The target is a bacterial carbon monoxide dehydrogenase, or possibly one domain of it.

Target sequence: MLIAETFSIPTSINTLYNFFLDAEKVGRCIPGCESVKVVGENEYDSIIKAKVGIISTKFKVRTLIEETVPNRLIRTVGHGREKRNLGQFKQKTVIKLKSLSENETEVFYQSEVSIVGRLATFGDRIIKSKAKTMGKEFADSVKAKINNIDQ

The starting design is a 90-residue minibinder that meets the target with two helices.

Starting binder sequence: HVSEAQVEEDQKEGSKMINFLRIMLEEMEKAEATAAKLKEMRESYRAARRRVIKIAREKHITGAQRRMMIRLLRLMRREIKEKEAELAAQ

In silico complex, binder last:
Amino acid sequence: MLIAETFSIPTSINTLYNFFLDAEKVGRCIPGCESVKVVGENEYDSIIKAKVGIISTKFKVRTLIEETVPNRLIRTVGHGREKRNLGQFKQKTVIKLKSLSENETEVFYQSEVSIVGRLATFGDRIIKSKAKTMGKEFADSVKAKINNIDQ
Amino acid sequence: HVSEAQVEEDQKEGSKMINFLRIMLEEMEKAEATAAKLKEMRESYRAARRRVIKIAREKHITGAQRRMMIRLLRLMRREIKEKEAELAAQ
Repeated sequence: MLIAETFSIPTSINTLYNFFLDAEKVGRCIPGCESVKVVGENEYDSIIKAKVGIISTKFKVRTLIEETVPNRLIRTVGHGREKRNLGQFKQKTVIKLKSLSENETEVFYQSEVSIVGRLATFGDRIIKSKAKTMGKEFADSVKAKINNIDQ
Repeated sequence: HVSEAQVEEDQKEGSKMINFLRIMLEEMEKAEATAAKLKEMRESYRAARRRVIKIAREKHITGAQRRMMIRLLRLMRREIKEKEAELAAQ
């Protein structure tokens, strides 16, 4: 399933590009993220608390930065496992940046998400709705964090 | 014309589904009686019911497993009805 958001932030493209490369800063923007640990070059582990349908649980997620193009593109892949083995998910995320002016940058965020296991019992509609909500919350958190830097 | 290996795999799937249904019921019991939570519970119940019907139709699970799945679905429906009554009394 596919989710996408487009938004703009009043900051330079270089500042925003470097923000998206910082796993700890980006991790704090992920809804429910309790921890982020860098485990290698372009690779990090995170623990994410999430609700899927009526089930509240935690995922252990490994994320790899697969491709970067300076000031233009960041591509990641990730694999998450639910702590009780109720399911796994995979995601492929692309972040594209476009300079609108010297101090305004457009962000296009797109993520493909798939889930397998017992959690997939809830079906695509419930899972897509959850993923869409998390994507919107992520975008809002990025905007808020960048605005605090400008203070 | 089903192998012993296939029956064993089907019974493992049945056990995993029973565990999943128990976790769902626990979450429903803890939920607040709000309109948003009830909508979520009803959607989750219907999805689980569809999956149980498919497993019962397509997999070689035991009679005990089938009965347990049905019992858990009935308990979920009862929990939803109780929370609907709680909300209506507010």

The site on the target has a helical part (R118, L119, T121, F122, I126), a strand part (K51, I55, S56) and loop residues (G53, I54, R84, L86). It mixes hydrophobic side chains with positively charged ones.

All structures here are computed, as is every verdict on whether binding rises, falls or holds; nothing is measured. Each candidate is made from the baseline, the best design so far, and compared with it. Mutations are always in the binder.

## Candidate 1

Briefly, what do E to P at position 4 and I to V at position 23 do to binding?

Prediction: No appreciable effect. The baseline stays.

Position 4, early in the first helix, makes no steady contact with the target as either residue. Binder I23 lies against target I55, R84 and L86, while the smaller valine keeps only I55. The extra reach of isoleucine seems dispensable here.

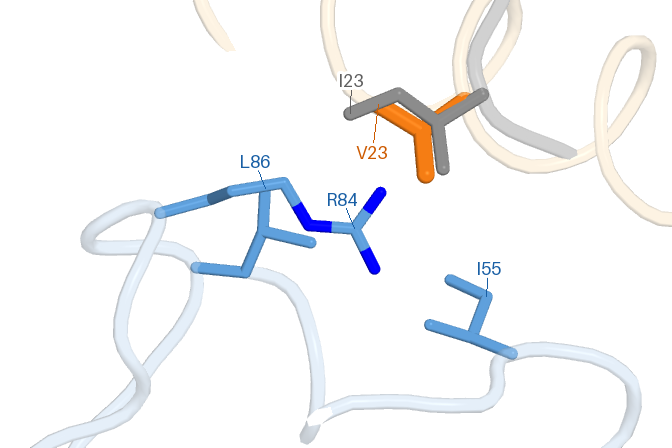
I to V at position 23 beside target I55, R84 and L86, with the old side chain in gray, the new one in orange and target residues in blue. These views use one predicted model apiece and draw its polar contacts as dashes; the text follows the consensus of the predictions, so the two can differ.

## Candidate 2

How would you characterise the effect of Q to E at position 6 with M to F at position 28?

Prediction: Neutral: binding is essentially unaltered, and neither mutation is kept.

Both positions are in the first helix. Position 6 has no lasting contact before or after. Binder M28 only grazes target I54, and phenylalanine rests against it more fully, but this added hydrophobic contact brings no evident gain.

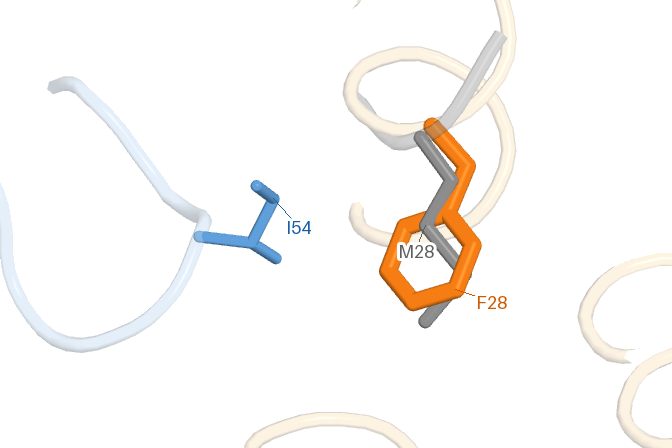
M to F at position 28, with target I54.

## Candidate 3

Might F to L at position 20, together with I to T at position 55, make this a weaker binder?

Prediction: Yes, a far weaker one. The baseline stays.

Binder F20 sits in the middle of the interface, touching target I55, L86, R118, L119, T121 and F122. The binder's own I55, in the second helix, just brushes target R118. The mutant cannot be placed reliably on the target, so there are no new contacts to read. Losing the broad aromatic ring is a plausible cause, though threonine could also unsettle the second helix.

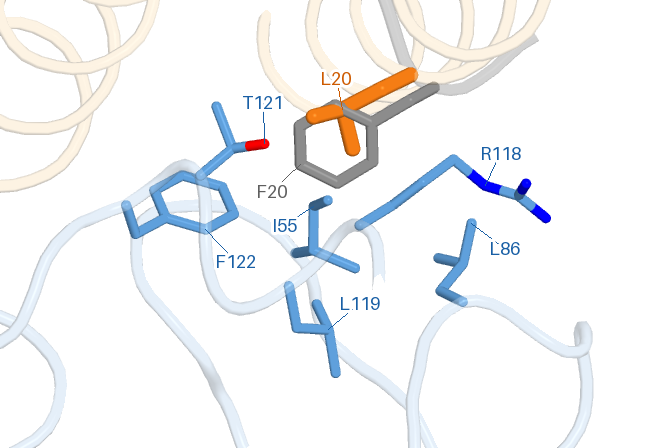
F to L at position 20, with target I55, L86, R118, L119, T121 and F122.

## Candidate 4

In brief, what does E to D at position 27 do to binding?

Prediction: Impairs it, so E27 stays.

Binder E27, in the first helix, lies along target I54 and I55. Aspartate keeps the charge but is one methylene shorter. It gives up those contacts for a hydrogen bond to the backbone of target S56 and a salt bridge with R84. The new polar links apparently do not repay the lost cover over the isoleucines.

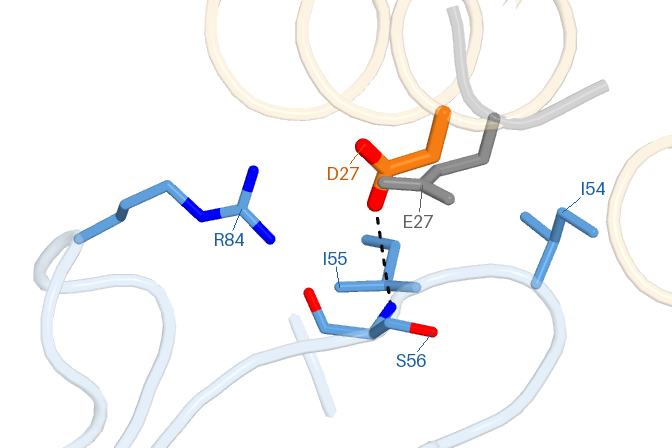
E to D at position 27, with target I54, I55, S56 and R84.

## Candidate 5

What is the effect of M to D at position 17 combined with I to V at position 23?

Prediction: Favourable: binding improves. This becomes the baseline, with both mutations carried forward.

Binder M17, in the first helix, simply leans on target R118. Aspartate forms a salt bridge with it and also touches F122. Binder V23 only skims target I55, R84 and L86.

Nearby, binder E13 gains a backbone hydrogen bond with target R118, L21 reaches F122, and E27 pairs with R84. Binder F20, M24 and S44 lose touch with target T121, I54 and F122, respectively. Since V23 appeared in the neutral candidate 1, the new charge pair is the likelier source of the gain, although D17 is not tested alone.

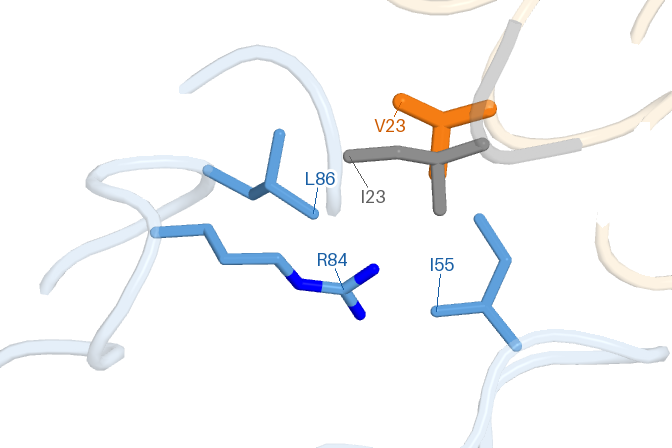
I to V at position 23, with target I55, R84 and L86.

## Candidate 6

Could you tell me whether E to V at position 40 and R to F at position 51 weaken binding?

Prediction: Not weaker; stronger, in fact. Both mutations enter the baseline.

These positions are in the second helix. Valine gives up the salt bridge from binder E40 to target K51 but keeps the contacts with G53 and I54, which suit a small nonpolar group. Binder R51 touches target T121 and F122; phenylalanine keeps T121 and removes a positive charge from beside an arginine-bearing target helix.

Binder F20, V23 and S44 settle back onto target T121, I55 and F122, respectively, while D17 and L21 leave F122. Binder R50 is also no longer close to the like-charged target R125. Better packing and less repulsion may both help, but the credit cannot be divided between the mutations.

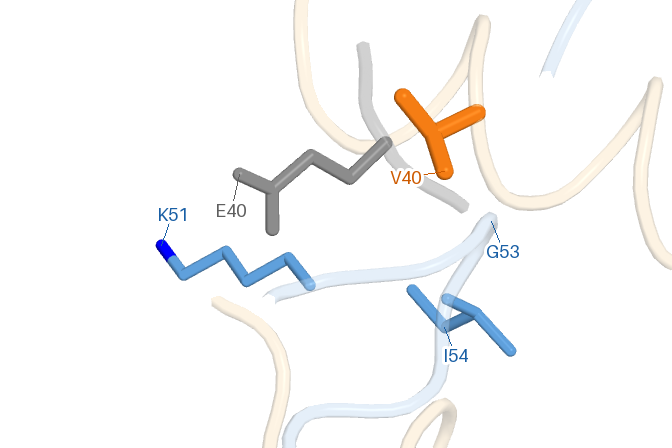
E to V at position 40, with target K51, G53 and I54.

## Candidate 7

Briefly, how does binding respond to F to I at position 20 and A to R at position 47?

Prediction: It is impaired. The baseline stays.

Binder I20 still reaches target L86, R118 and F122, but loses I55 and T121. In the second helix, A47 fits against target T121 and F122. Arginine keeps F122 and hydrogen bonds to the T121 backbone, but brings its positive charge near target R125.

Binder F51 gains target F122, while S44 loses it and E13 loses its backbone hydrogen bond with R118. Either the thinner central packing or the repulsion could explain the decline.

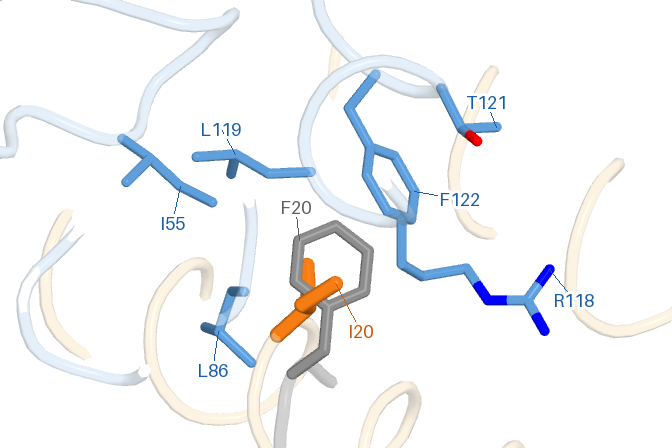
F to I at position 20, with target I55, L86, R118, L119, T121 and F122.

## Candidate 8

How would you describe the effect of E to Q at position 13 with S to F at position 44?

Prediction: Strongly unfavourable: binding suffers greatly, and neither mutation is kept.

In the baseline, binder E13 holds target R118 through a salt bridge and a backbone hydrogen bond. Binder S44, in the second helix, tucks against target I54 and F122 and hydrogen bonds to the I54 backbone. No dependable bound arrangement emerges for the mutant. Glutamine removes a charge and phenylalanine adds bulk in what looks like a tight space, so either could be responsible.

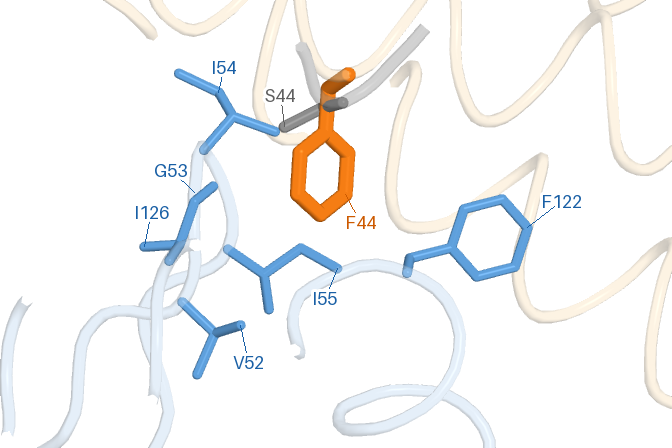
S to F at position 44, with target V52, G53, I54, I55, F122 and I126.

## Candidate 9

I was wondering, does S to I at position 44, on its own, make this a weaker binder?

Prediction: Yes, much weaker. S44 stays.

Isoleucine still touches target I54, but it has no hydroxyl, and both the backbone hydrogen bond and the F122 contact disappear. Binder F20 and V23 also lose target I55, as though the branched side chain wedges the surfaces apart. Despite its hydrophobic neighbours, this position appears to suit a small hydrogen-bonding residue, which also fits candidate 8.

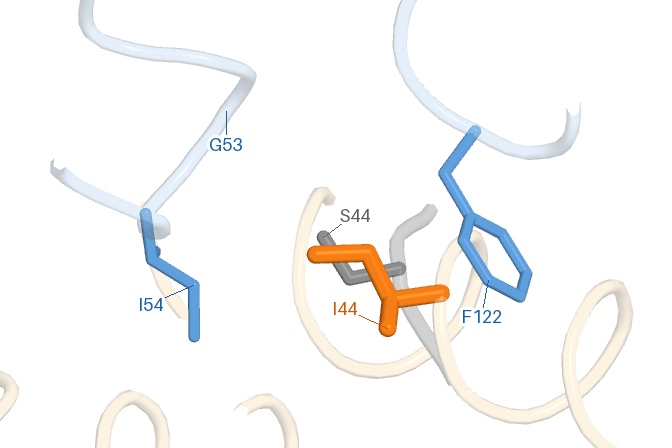
S to I at position 44, with target G53, I54 and F122.

## Candidate 10

In short, what do D to F at position 17 and V to I at position 23 do to binding?

Prediction: They impair it severely. The baseline stays.

Binder F17 rests on target R118 but cannot form the salt bridge, and E13 loses its backbone hydrogen bond with that arginine. Binder I23 keeps target I55 and adds L86. Isoleucine and valine looked interchangeable in candidate 1, so the lost aspartate is the likelier cause.

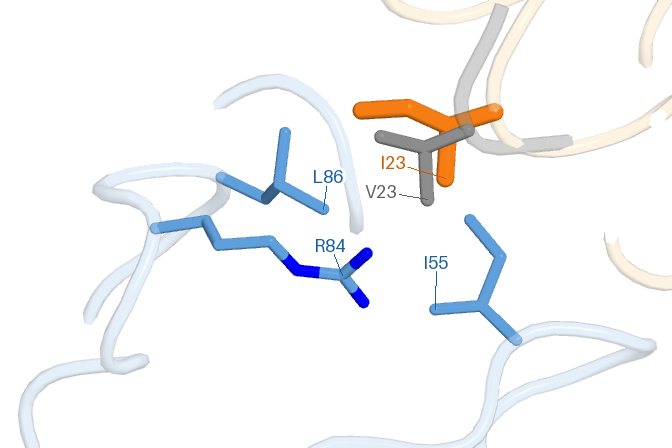
V to I at position 23, with target I55, R84 and L86.

## Candidate 11

How would you characterise E to Y at position 13 paired with A to M at position 47?

Prediction: Unfavourable: binding suffers, and the baseline stays.

Binder Y13 retains the backbone hydrogen bond with target R118, but not the salt bridge. The longer M47 keeps target F122 and trades T121 for I126. Binder V23 gains target L86, but K16 slips off R118, S44 leaves F122, and K59 comes near the like-charged R118. A looser hold on the arginine or crowding at position 47 could each account for the result.

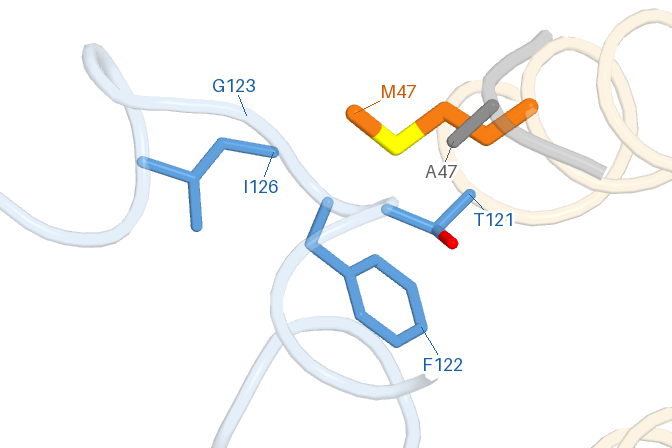
A to M at position 47, with target T121, F122, G123 and I126.

## Candidate 12

Would D to K at position 17, along with A to T at position 47, weaken the binder?

Prediction: Yes, greatly. Neither mutation is kept.

The model finds no trustworthy placement for this candidate. Lysine puts a positive charge where binder D17 paired with target R118, which would be expected to repel. Threonine adds a branched, polar group where A47 fitted against target T121 and F122. Charge reversal is the more obvious suspect, but the two effects are not separated.

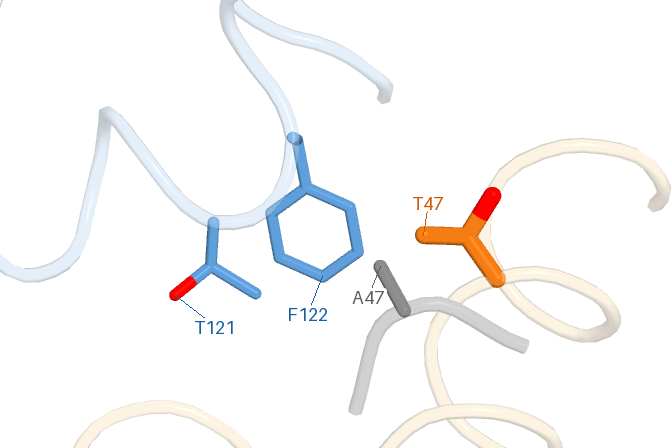
A to T at position 47, with target T121 and F122.

## Candidate 13

Briefly, what does N to F at position 19 do to binding?

Prediction: Improves it. F19 joins the baseline.

Binder N19, in the first helix, makes only glancing contact with target L86. Phenylalanine lies against both L86 and R84. An aromatic ring suits a leucine and the long stem of an arginine, so the gain probably comes from extending the packed surface over this loop.

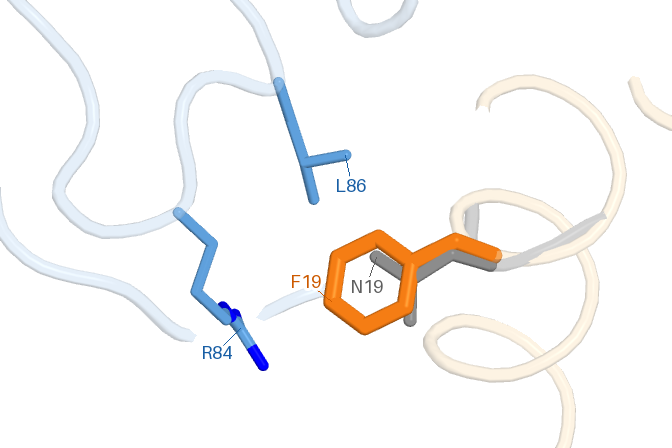
N to F at position 19, with target R84 and L86.

## Candidate 14

What is the effect of K to R at position 16 together with V to M at position 40?

Prediction: Neutral: binding is about the same, and the baseline stays.

Binder K16, in the first helix, lies against target R118. Arginine keeps that contact and adds a hydrogen bond to the backbone of target R84, but its charge sits close to that of R118, so the effects may cancel. Binder M40 covers target G53 and I54 just as valine does.

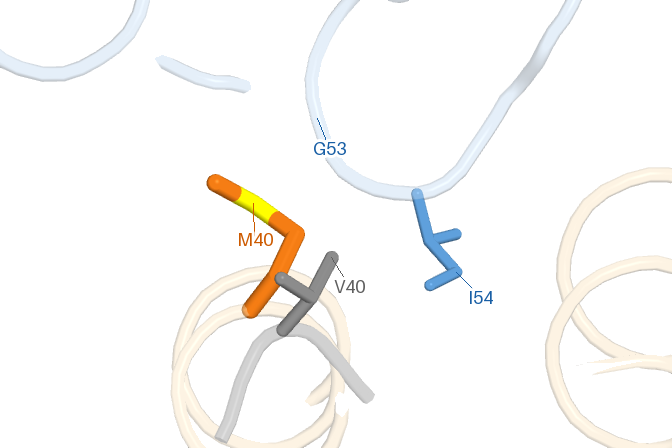
V to M at position 40, with target G53 and I54.

## Candidate 15

Might you tell me if E to Q at position 13 and D to Y at position 17 make a weaker binder?

Prediction: Yes, a far weaker binder. The baseline stays.

Both acidic partners of target R118 are removed, and neither replacement holds a steady contact with the target. Binder M28 picks up target I54, evidently too little to compensate. The result supports the inference that R118 is best met by negative charge.

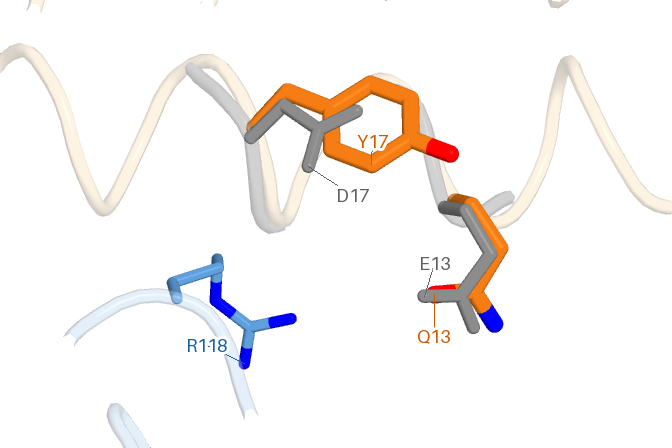
E to Q at position 13 and D to Y at position 17, with target R118.

## What this target wants

The best design overall is candidate 13, which carries D17, F19, V23, V40 and F51. Its modelled interface is confident, and it is predicted to bind far better than the starting design.

Final binder sequence: HVSEAQVEEDQKEGSKDIFFLRVMLEEMEKAEATAAKLKVMRESYRAARRFVIKIAREKHITGAQRRMMIRLLRLMRREIKEKEAELAAQ

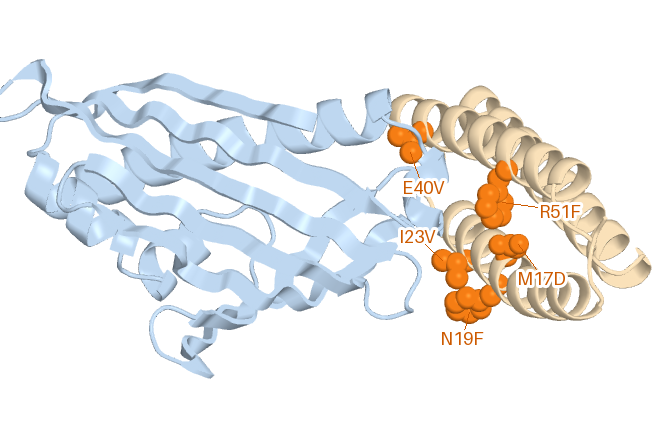
The final complex, with the target in pale blue, the binder in pale orange and side chains that differ from the start as orange spheres.

The predictions favour acidic residues at binder positions 13 and 17, facing target R118. Every candidate that gives up either acid fares worse, though always with a second mutation present.

They also favour broad hydrophobic cover from the first helix: F20 in the centre between target I55, L86 and F122, F19 over R84 and L86, and M24 against I55 and F122. Position 27 does better with glutamate, which lies along target I54 and I55, than with the shorter aspartate. Position 23 appears to accept valine or isoleucine.

On the second helix, the preferred designs keep S44 small and hydrogen bonded to the backbone of target I54, with A47 against T121 and F122. They have valine or methionine at position 40 over target G53 and I54, and phenylalanine at position 51 beside R118 and T121.

The predictions argue against bulk at position 44 and, less directly, against enlarging position 47, shrinking F20, or placing positive charge at position 17 or 47, near target R118 and R125.